The target is a DnaA N-terminal domain-containing protein from Heyndrickxia.

Target sequence: MENDALWQEVMEELKLSIEPNALKTWFKHARIHRIDKSEMVIYATNEFAADWMRKHFLQDVKSAVKKVLPTIDKVKISYEENSQEQKGV

Starting nanobody, numbered sequentially: QVQLQESGGGLVQAGGSLRLSCAASGRTSSLNAMGWFRQAPGKEREFVAAVFLEDGKTYYADSVKGRFTISRDNAKNTVFLQMNSLKPEDTAVYYCAGYSYDKGGDRSYPIVYWGKGTQVTVSS

Modelled complex:
């Protein structure tokens, strides 16, 4: 399954715990960077969004990921340095 | 519940400076962060800068690092964007954003507030 399709499943789960406008704001352009065995690395839009997601949404994300891909034990929220486009929050 | 009012936009020559202000009013104790976005004609609104109001940690888009500085007042309800070494590509409507977070039971209720925007035009 492509990471983009998997991420959309995670986003559908997040709708159950995060208000839709907030989800659109903070998870705009968020994506799975990689999955290594039992760890998923998620890239946020930028560093600000990554810090916000860690502070306020980390448990929501962990729960949603676990429901979609039960083999994941660890979730890391990061961002892509030197991105050519800085969109969203 | 939170109102944001920008000021300080205008016309400036390339290489010049402007200082934008954004004052928050209403239920400002709920704000965790404030920031700036900009939107040029025909482009998507893009992130410029943000600050967490409690600890003062700042964030910048790569395109403005070293030229723009976000800061906050002591009451933590007004933020400023000092824009130096302005370039024509900085021309945009600049929007203030306010970020709040509330937790009702087991659900998180983060909210983004937007100002009306202020025009910044940088001429060659």
């Amino acid at each position: 399954m492509e990471n983009d399709a998997l991420w959309q499943e995670v986003m559908e789960e997040l709708k159950l715990s995060i208000e839709p406008n907030a989800l659109k704001t903070w998870f705009k352009h968020a994506r799975i960077h990689r999955i290594d065995k039992s760890e998923m690395v998620i890239y946020a839009t930028n560093e600000f969004a990554a810090d916000w997601m860690r502070k306020h949404f980390l448990q929501d994300v962990k729960s949603a990921v676990k429901k979609v891909l039960p083999t994941i034990d660890k979730v890391k929220i990061s961002y892509e340095e030197n991105s050519q486009e800085q969109k969203g929050v | 519940q939170v109102q944001l009012q920008e000021s300080g936009g205008g016309l400036v020559q390339a290489g010049g400076s402007l200082r934008l202000s954004c004052a928050a009013s209403g239920r400002t104790s709920s704000l965790n962060a404030m920031g700036w976005f900009r939107q040029a004609p025909g482009k998507e609104r893009e992130f410029v800068a943000a600050v967490f109001l409690e600890d003062g940690k700042t964030y910048y888009a790569d395109s403005v690092k070293g030229r723009f500085t976000i800061s906050r007042d002591n009451a933590k309800n007004t933020v400023f964007l000092q824009m130096n070494s302005l370039k024509p590509e900085d021309t945009a409507v600049y929007y203030c954003a306010g970020y709040s977070y509330d937790k009702g039971g087991d659900r998180s209720y983060p909210i983004v507030y937007w100002g009306k925007g202020t025009q910044v035009t940088v001429s060659s």

All structures and effects on binding here are computer predictions, not measurements.

## Trial 1: Early CDR3

Problem: The nanobody's Tyr99 rests against target Trp26, Phe48, Trp52 and Val89, while its Ser100 grazes Trp52. What does p.Tyr99Ile + p.Ser100Ala do?

Solution: The pair is computed to be strongly unfavorable. No reliable binding pose emerges, leaving the cause unclear.

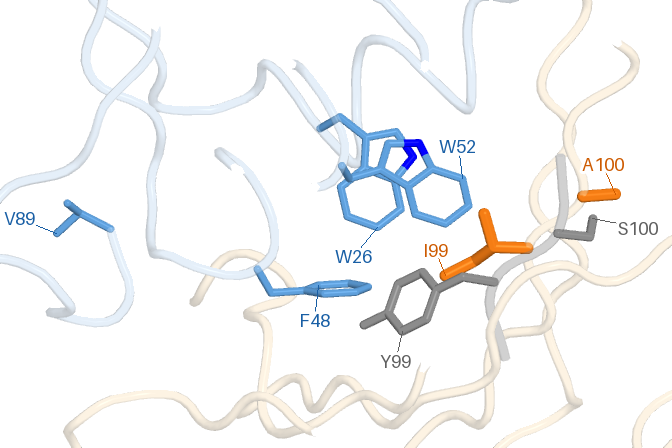
The p.Tyr99Ile + p.Ser100Ala swaps near target Trp26, Phe48 and Trp52, with old side chains gray, new ones orange and target residues blue. In every panel, a dashed line is a polar contact in that particular model; the text follows the consensus of the predictions, so the two can differ.

## Trial 2: Both ends of CDR3

Problem: Pro110 leans on target Phe57. What if the same Tyr99 swap comes as p.Tyr99Ile + p.Pro110Thr?

Solution: This is computed to be favorable and becomes the best design so far. Ile99 keeps all three aromatic partners. Thr110 meets target Ala22 and hydrogen-bonds to Trp26, while the nanobody's Ser108 gains backbone hydrogen bonds with target Ser17 and Glu19. Removing proline's constraint may let the loop settle.

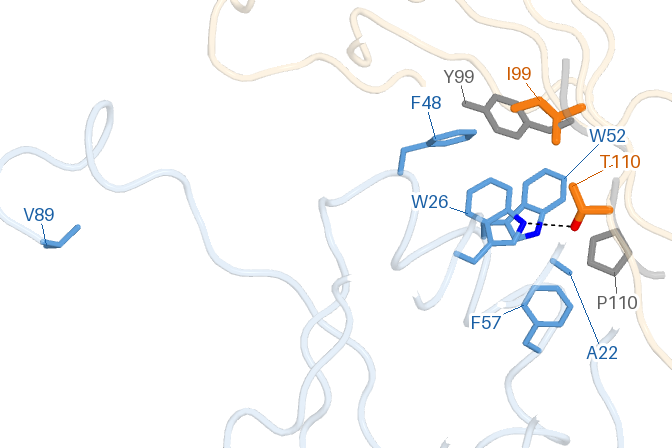
The p.Tyr99Ile + p.Pro110Thr swaps beside target Ala22, Trp26, Phe48 and Trp52.

## Trial 3: Three neighbors

Problem: Besides its backbone bonds, Ser108 touches target Phe57 and hydrogen-bonds to Asp60. Tyr109 contacts target Glu19, and Thr110 bonds to Trp26. How does p.Ser108Asp + p.Tyr109Trp + p.Thr110Ile fare?

Solution: It is computed to be highly unfavorable, with no dependable pose. Two hydrogen-bonding hydroxyls disappear, and Asp108 might repel target Asp60.

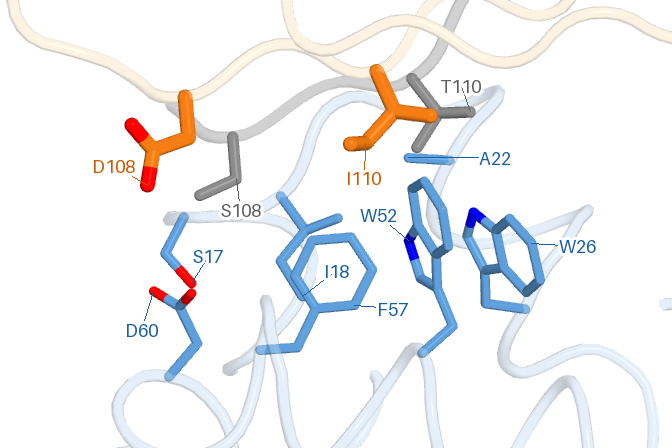
The p.Ser108Asp and p.Thr110Ile swaps near target Trp26, Phe57 and Asp60.

## Trial 4: Two nonpolar swaps

Problem: Asn32 in CDR1 lies against target Trp52, and Ser108 bonds to Ser17, Glu19 and Asp60. What about p.Asn32Ile + p.Ser108Ala?

Solution: The result is computed to be very unfavorable. Ile32 adds target His56, but Ala108 only skims Ser17 and Ile18, and the nanobody's Lys57 loses its salt bridge to target Glu47. Lost polar contacts probably outweigh the added packing.

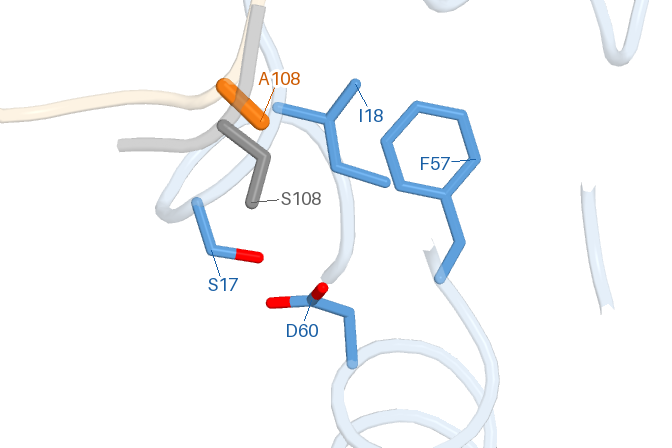
The p.Ser108Ala swap beside target Ser17, Ile18, Phe57 and Asp60.

## Trial 5: Positions 107 and 108

Problem: Arg107 touches target Ser17, next to Ser108's hydrogen bonds. Does p.Arg107Tyr + p.Ser108Val help?

Solution: These swaps are computed to be strongly unfavorable. Tyr107 adds target Leu16, and Val108 keeps the backbone bonds but cannot hydrogen-bond to Asp60, which may be the cost. The nanobody's Tyr101 also loses target Phe57.

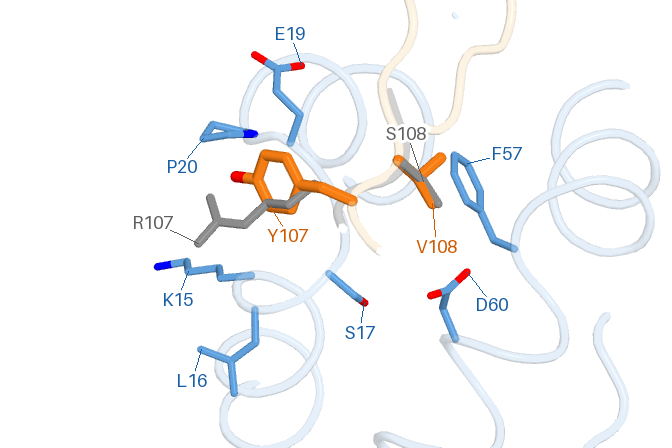
The p.Arg107Tyr + p.Ser108Val swaps near target Leu16, Ser17 and Asp60.

## Trial 6: CDR2 aromatics

Problem: Phe52 covers target Phe48, Asp51, Trp52 and Lys55. Tyr59 lies along target Glu47 and Phe48 and hydrogen-bonds to Asp51, while Arg107 touches Ser17. What follows from p.Phe52Ala + p.Tyr59Asp + p.Arg107His?

Solution: The trio is computed to be highly unfavorable and yields no trustworthy pose. Removing two rings and placing an acid near target acids are plausible causes.

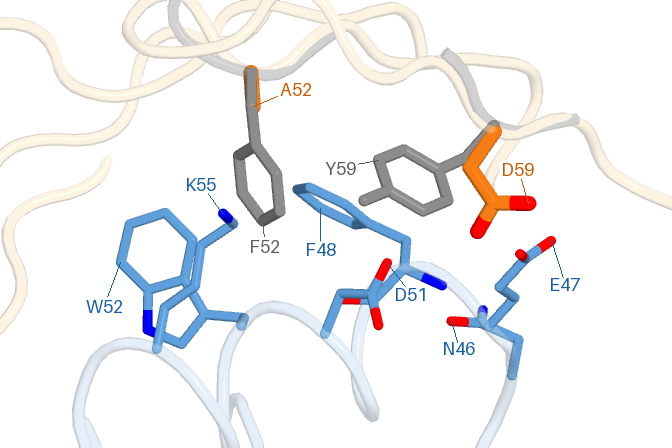
The p.Phe52Ala and p.Tyr59Asp swaps, laid onto the earlier pose, near target Glu47, Phe48 and Asp51.

## Trial 7: Across three loops

Problem: Asn32 and Phe52 both contact target Trp52, and Ser108 bonds to Ser17, Glu19 and Asp60. How about p.Asn32Gly + p.Phe52Pro + p.Ser108Thr?

Solution: This is computed to be unfavorable. Gly32 and Pro52 hardly reach the target, and Thr108 keeps only Phe57 despite its hydroxyl. The nanobody's Asp55 also loses its salt bridge to target Lys55. Any of these losses could contribute.

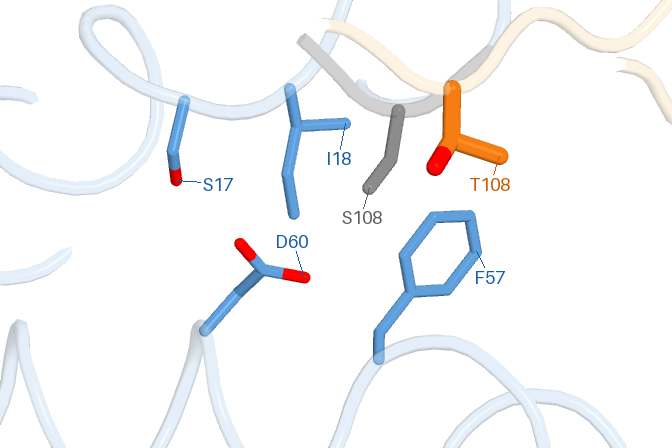
The p.Ser108Thr swap beside target Ser17, Phe57 and Asp60.

## Trial 8: CDR1 and Tyr101

Problem: Asn32 touches target Trp52, Ala33 touches Phe48, and Tyr101 spans Trp52, His56 and Phe57. What does p.Asn32Asp + p.Ala33Val + p.Tyr101Asn bring?

Solution: The combination is computed to be unfavorable. Asp32 holds its contact and Val33 adds target Trp52, but Asn101 misses Phe57 and the nanobody's Ile99 loses Phe48. Thinner coverage of the aromatic patch may explain it.

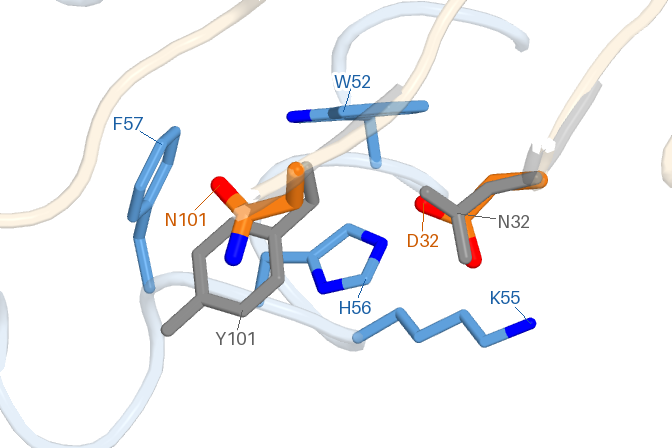
The p.Asn32Asp and p.Tyr101Asn swaps near target Trp52, His56 and Phe57.

## Trial 9: Glutamine and tyrosine

Problem: Arg107 and Ser108 both meet target Ser17. Is p.Arg107Gln + p.Ser108Tyr a better fit?

Solution: It is computed to be very unfavorable. Both new residues make only glancing contact, and the hydrogen bonds at 108 vanish. Tyrosine may be too bulky for this close approach.

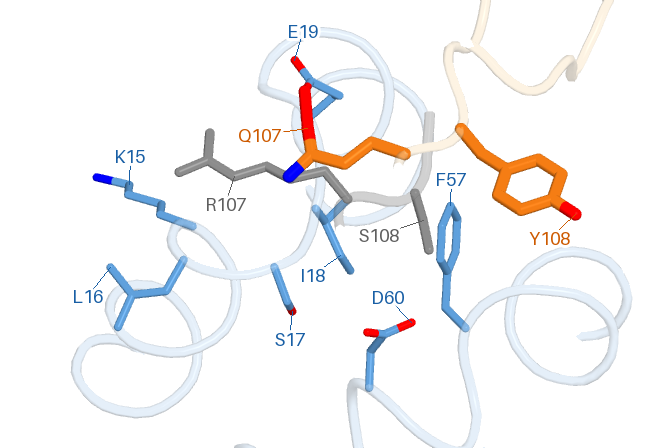
The p.Arg107Gln + p.Ser108Tyr swaps near target Ser17, Glu19 and Asp60.

## Trial 10: Rings and an amide

Problem: Phe52 covers target Phe48, Asp51, Trp52 and Lys55, Asp106 brushes Ser17, and Ser108 bonds to Ser17, Glu19 and Asp60. What happens with p.Phe52Trp + p.Asp106Asn + p.Ser108Pro?

Solution: The change is computed to be strongly unfavorable. The new tryptophan loses target Phe48 and Asp51, and Asn106 has no stable partner. Pro108 bonds only to Glu19, probably because proline lacks both a backbone NH and a hydroxyl.

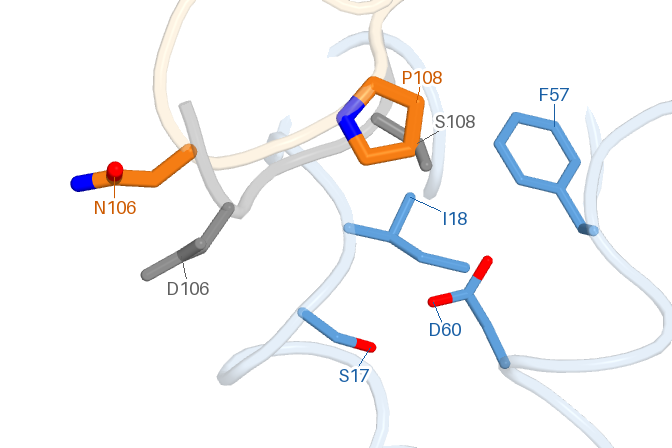
The p.Asp106Asn and p.Ser108Pro swaps beside target Ser17, Phe57 and Asp60.

## Trial 11: Two prolines

Problem: Asn32 and Phe52 share target Trp52, while Arg107 contacts Ser17. How does p.Asn32Pro + p.Phe52Asn + p.Arg107Pro compare?

Solution: This set is computed to be unfavorable. Pro32 keeps its contact, but Asn52 scarcely reaches the target. Pro107 takes over target His56 and Phe57 from the nanobody's Tyr101, and Ser108 loses its bond to target Ser17, suggesting a rearranged CDR3.

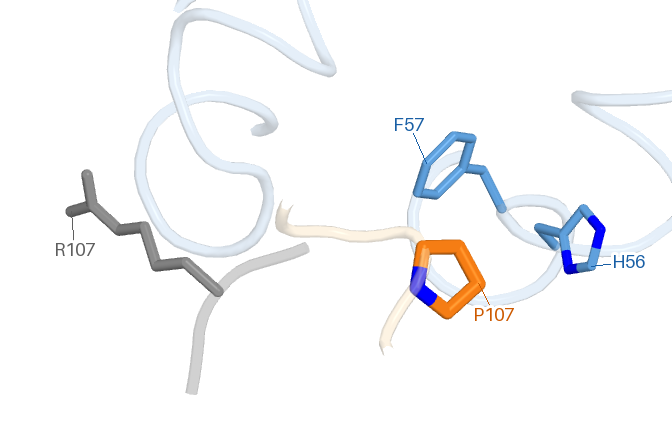
The p.Arg107Pro swap near target His56 and Phe57, with the old binder laid onto the new pose.

## Trial 12: Flanking Ser108

Problem: Arg107 touches target Ser17, and Tyr109 touches Glu19. What does p.Arg107Tyr + p.Tyr109Asn do?

Solution: The pair is computed to be roughly neutral and is not kept. Tyr107 stretches along target Leu16 through Glu19, and Asn109 retains Glu19. Tyr107 is tolerated here, pointing to Val108 as the likelier problem in trial 5.

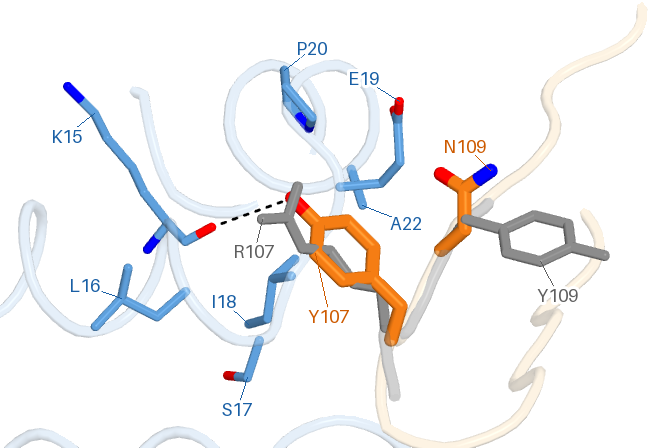
The p.Arg107Tyr + p.Tyr109Asn swaps along target Leu16 through Glu19.

## Trial 13: Adding position 54

Problem: Glu54 in CDR2 has no lasting target partner, while Arg107 and Tyr109 contact target Ser17 and Glu19. What about p.Glu54Asp + p.Arg107Tyr + p.Tyr109Ser?

Solution: The trio is computed to be favorable and becomes the best design so far. Asp54 forms a salt bridge with target Lys55, Tyr107 lies on Leu16, Ile18 and Glu19, and Ser109 keeps Glu19. The shorter acid may place its charge better, though Ser109 also differs from trial 12 and could share the credit.

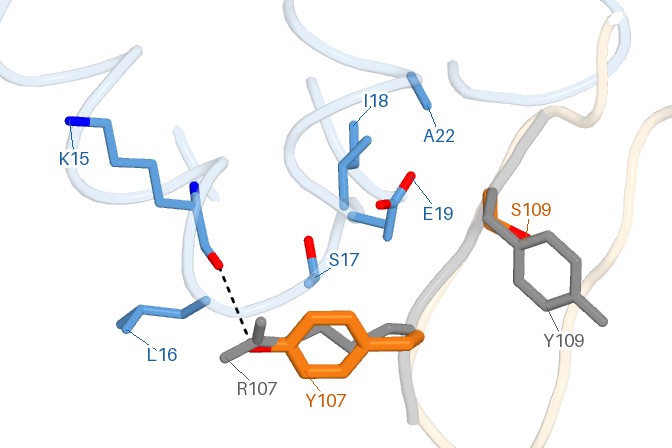
The p.Arg107Tyr and p.Tyr109Ser swaps beside target Leu16, Ile18 and Glu19.

## Trial 14: Three aromatic positions

Problem: Phe52 and Tyr59 share target Phe48 and Asp51, and Tyr107 covers Leu16, Ile18 and Glu19. How does p.Phe52Leu + p.Tyr59Trp + p.Tyr107Phe fare?

Solution: It is computed to be highly unfavorable. Trp59 preserves its contacts and Phe107 trades target Leu16 for Ser17, but Leu52 keeps only Trp52. The nanobody's Asp55 and Lys57 each lose a salt bridge, suggesting that CDR2 sits less snugly.

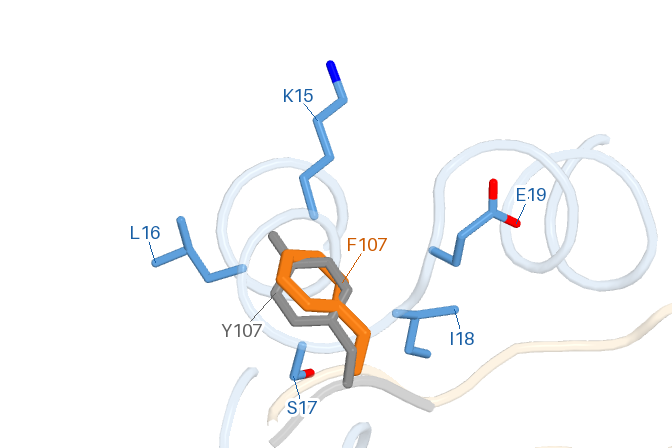
The p.Tyr107Phe swap along target Leu16 through Glu19.

## Trial 15: Branched side chains

Problem: Asn32 rests on target Trp52, and Tyr107 on Leu16, Ile18 and Glu19. Does p.Asn32Val + p.Tyr107Ile suit them?

Solution: The swaps are computed to be unfavorable. Val32 keeps target Trp52, while Ile107 reaches just Ser17 and Glu19, perhaps covering this stretch less well than a ring.

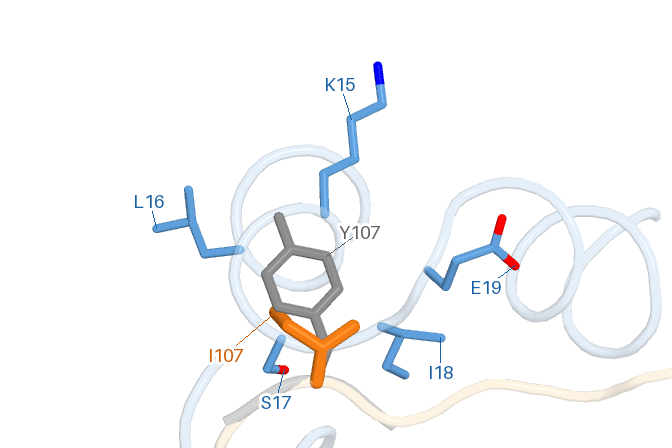
The p.Tyr107Ile swap along target Leu16 through Glu19.

## Trial 16: Two tryptophans

Problem: Phe52 covers target Phe48, Asp51, Trp52 and Lys55, and Thr110 sits against Ala22 and Trp26. What comes of p.Phe52Trp + p.Thr110Trp?

Solution: The outcome is computed to be strongly unfavorable, with no credible pose. Either large ring could crowd its site.

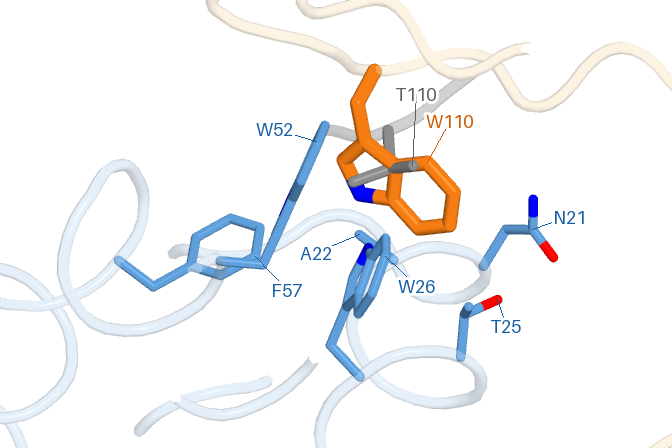
The p.Thr110Trp swap near target Ala22, Thr25 and Trp26.

## Trial 17: Introducing charges

Problem: Tyr59 contacts target Glu47, Phe48 and Asp51, and Tyr107 contacts Leu16, Ile18 and Glu19. What does p.Tyr59Arg + p.Tyr107Asp do?

Solution: This is computed to be very unfavorable, and no reliable pose forms. Arginine could complement the nearby acids, but both rings are gone and Asp107 may repel target Glu19.

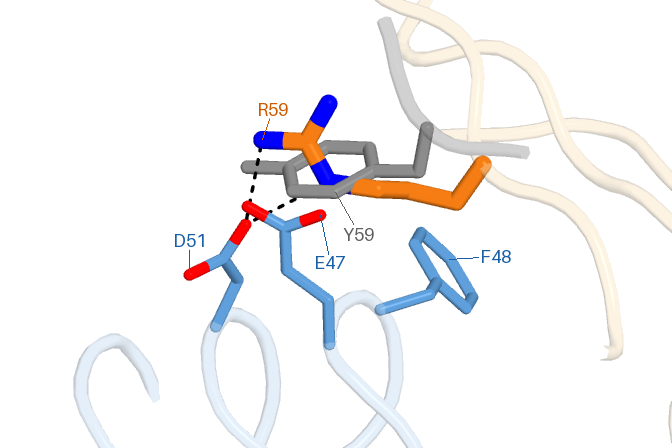
The p.Tyr59Arg swap beside target Glu47, Phe48 and Asp51.

## Trial 18: One swap per loop

Problem: Ala33 and Tyr59 both touch target Phe48, while Ser108 bonds to Ser17, Glu19 and Asp60. How about p.Ala33Lys + p.Tyr59Leu + p.Ser108Tyr?

Solution: Together they are computed to be highly unfavorable, without a convincing pose. Lys33 might bury a charge, Leu59 cannot hydrogen-bond to target Asp51, and Tyr108 may be too large.

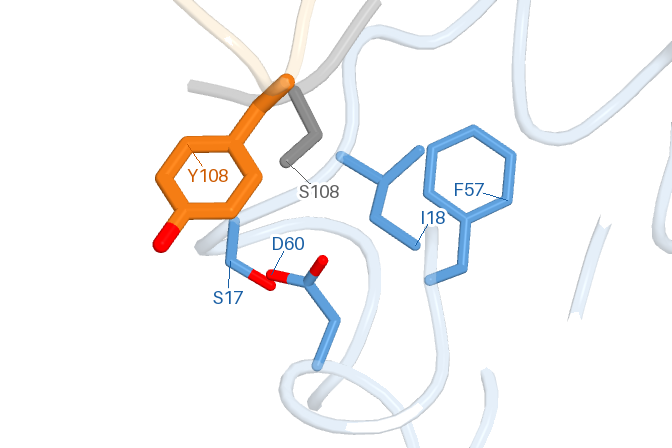
The p.Ser108Tyr swap, laid onto the earlier pose, near target Ser17, Phe57 and Asp60.

## Trial 19: Positions 52 and 99

Problem: Phe52 covers target Phe48, Asp51, Trp52 and Lys55, and Ile99 meets Trp26, Phe48 and Trp52. What happens with p.Phe52Met + p.Ile99Trp?

Solution: The pair is computed to be favorable and is kept. Both residues retain the same partners, so the contacts alone do not explain the gain. Flexible methionine may mold to the surface, or tryptophan may fill the aromatic patch more fully.

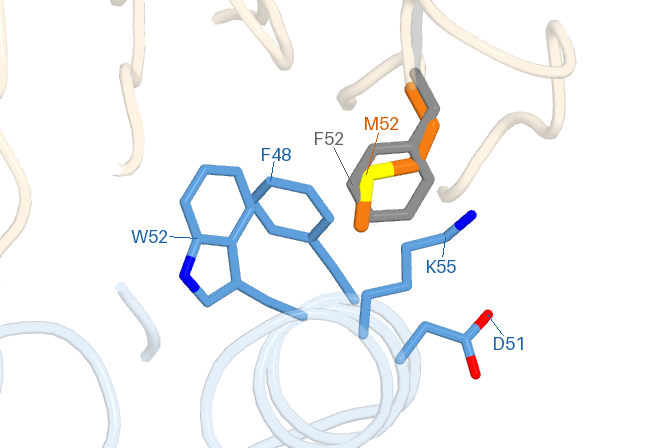
The p.Phe52Met swap beside target Phe48, Asp51, Trp52 and Lys55.

## What this target wants

The best design overall carries p.Phe52Met + p.Glu54Asp + p.Tyr99Trp + p.Arg107Tyr + p.Tyr109Ser + p.Pro110Thr. It has a confidently modelled interface and is computed to be far more favorable than the start.

Final sequence: QVQLQESGGGLVQAGGSLRLSCAASGRTSSLNAMGWFRQAPGKEREFVAAVMLDDGKTYYADSVKGRFTISRDNAKNTVFLQMNSLKPEDTAVYYCAGWSYDKGGDYSSTIVYWGKGTQVTVSS

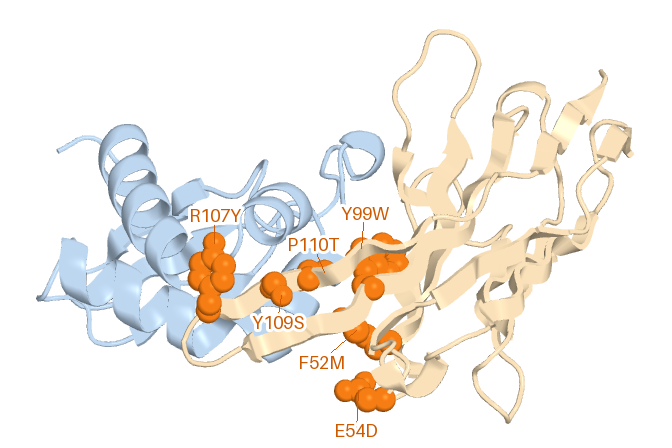
The final complex, with the target pale blue, the binder pale orange and the changed side chains as orange spheres.

Swaps always came in groups, so individual preferences are inferences. The predictions favor covering the target's aromatic patch of Trp26, Phe48, Trp52 and Phe57 with the nanobody's Met52, Trp99 and Tyr101, supported by Asn32 and a small Ala33. At its edge, they favor Asp54 and Asp55 facing target Lys55, with Lys57 and Tyr59 facing target Glu47 and Asp51.

In CDR3, they favor Tyr107 along target Ser17 through Glu19, followed by small residues with hydroxyls. Ser108 pairs with the target backbone and bonds to Asp60, Ser109 touches Glu19, and Thr110 bonds to Trp26.

The predictions argue against replacing the nanobody's Ser108 or Tyr59, putting large nonpolar residues at 110, using anything tried at 52 other than phenylalanine or methionine, and placing acids beside the target's own.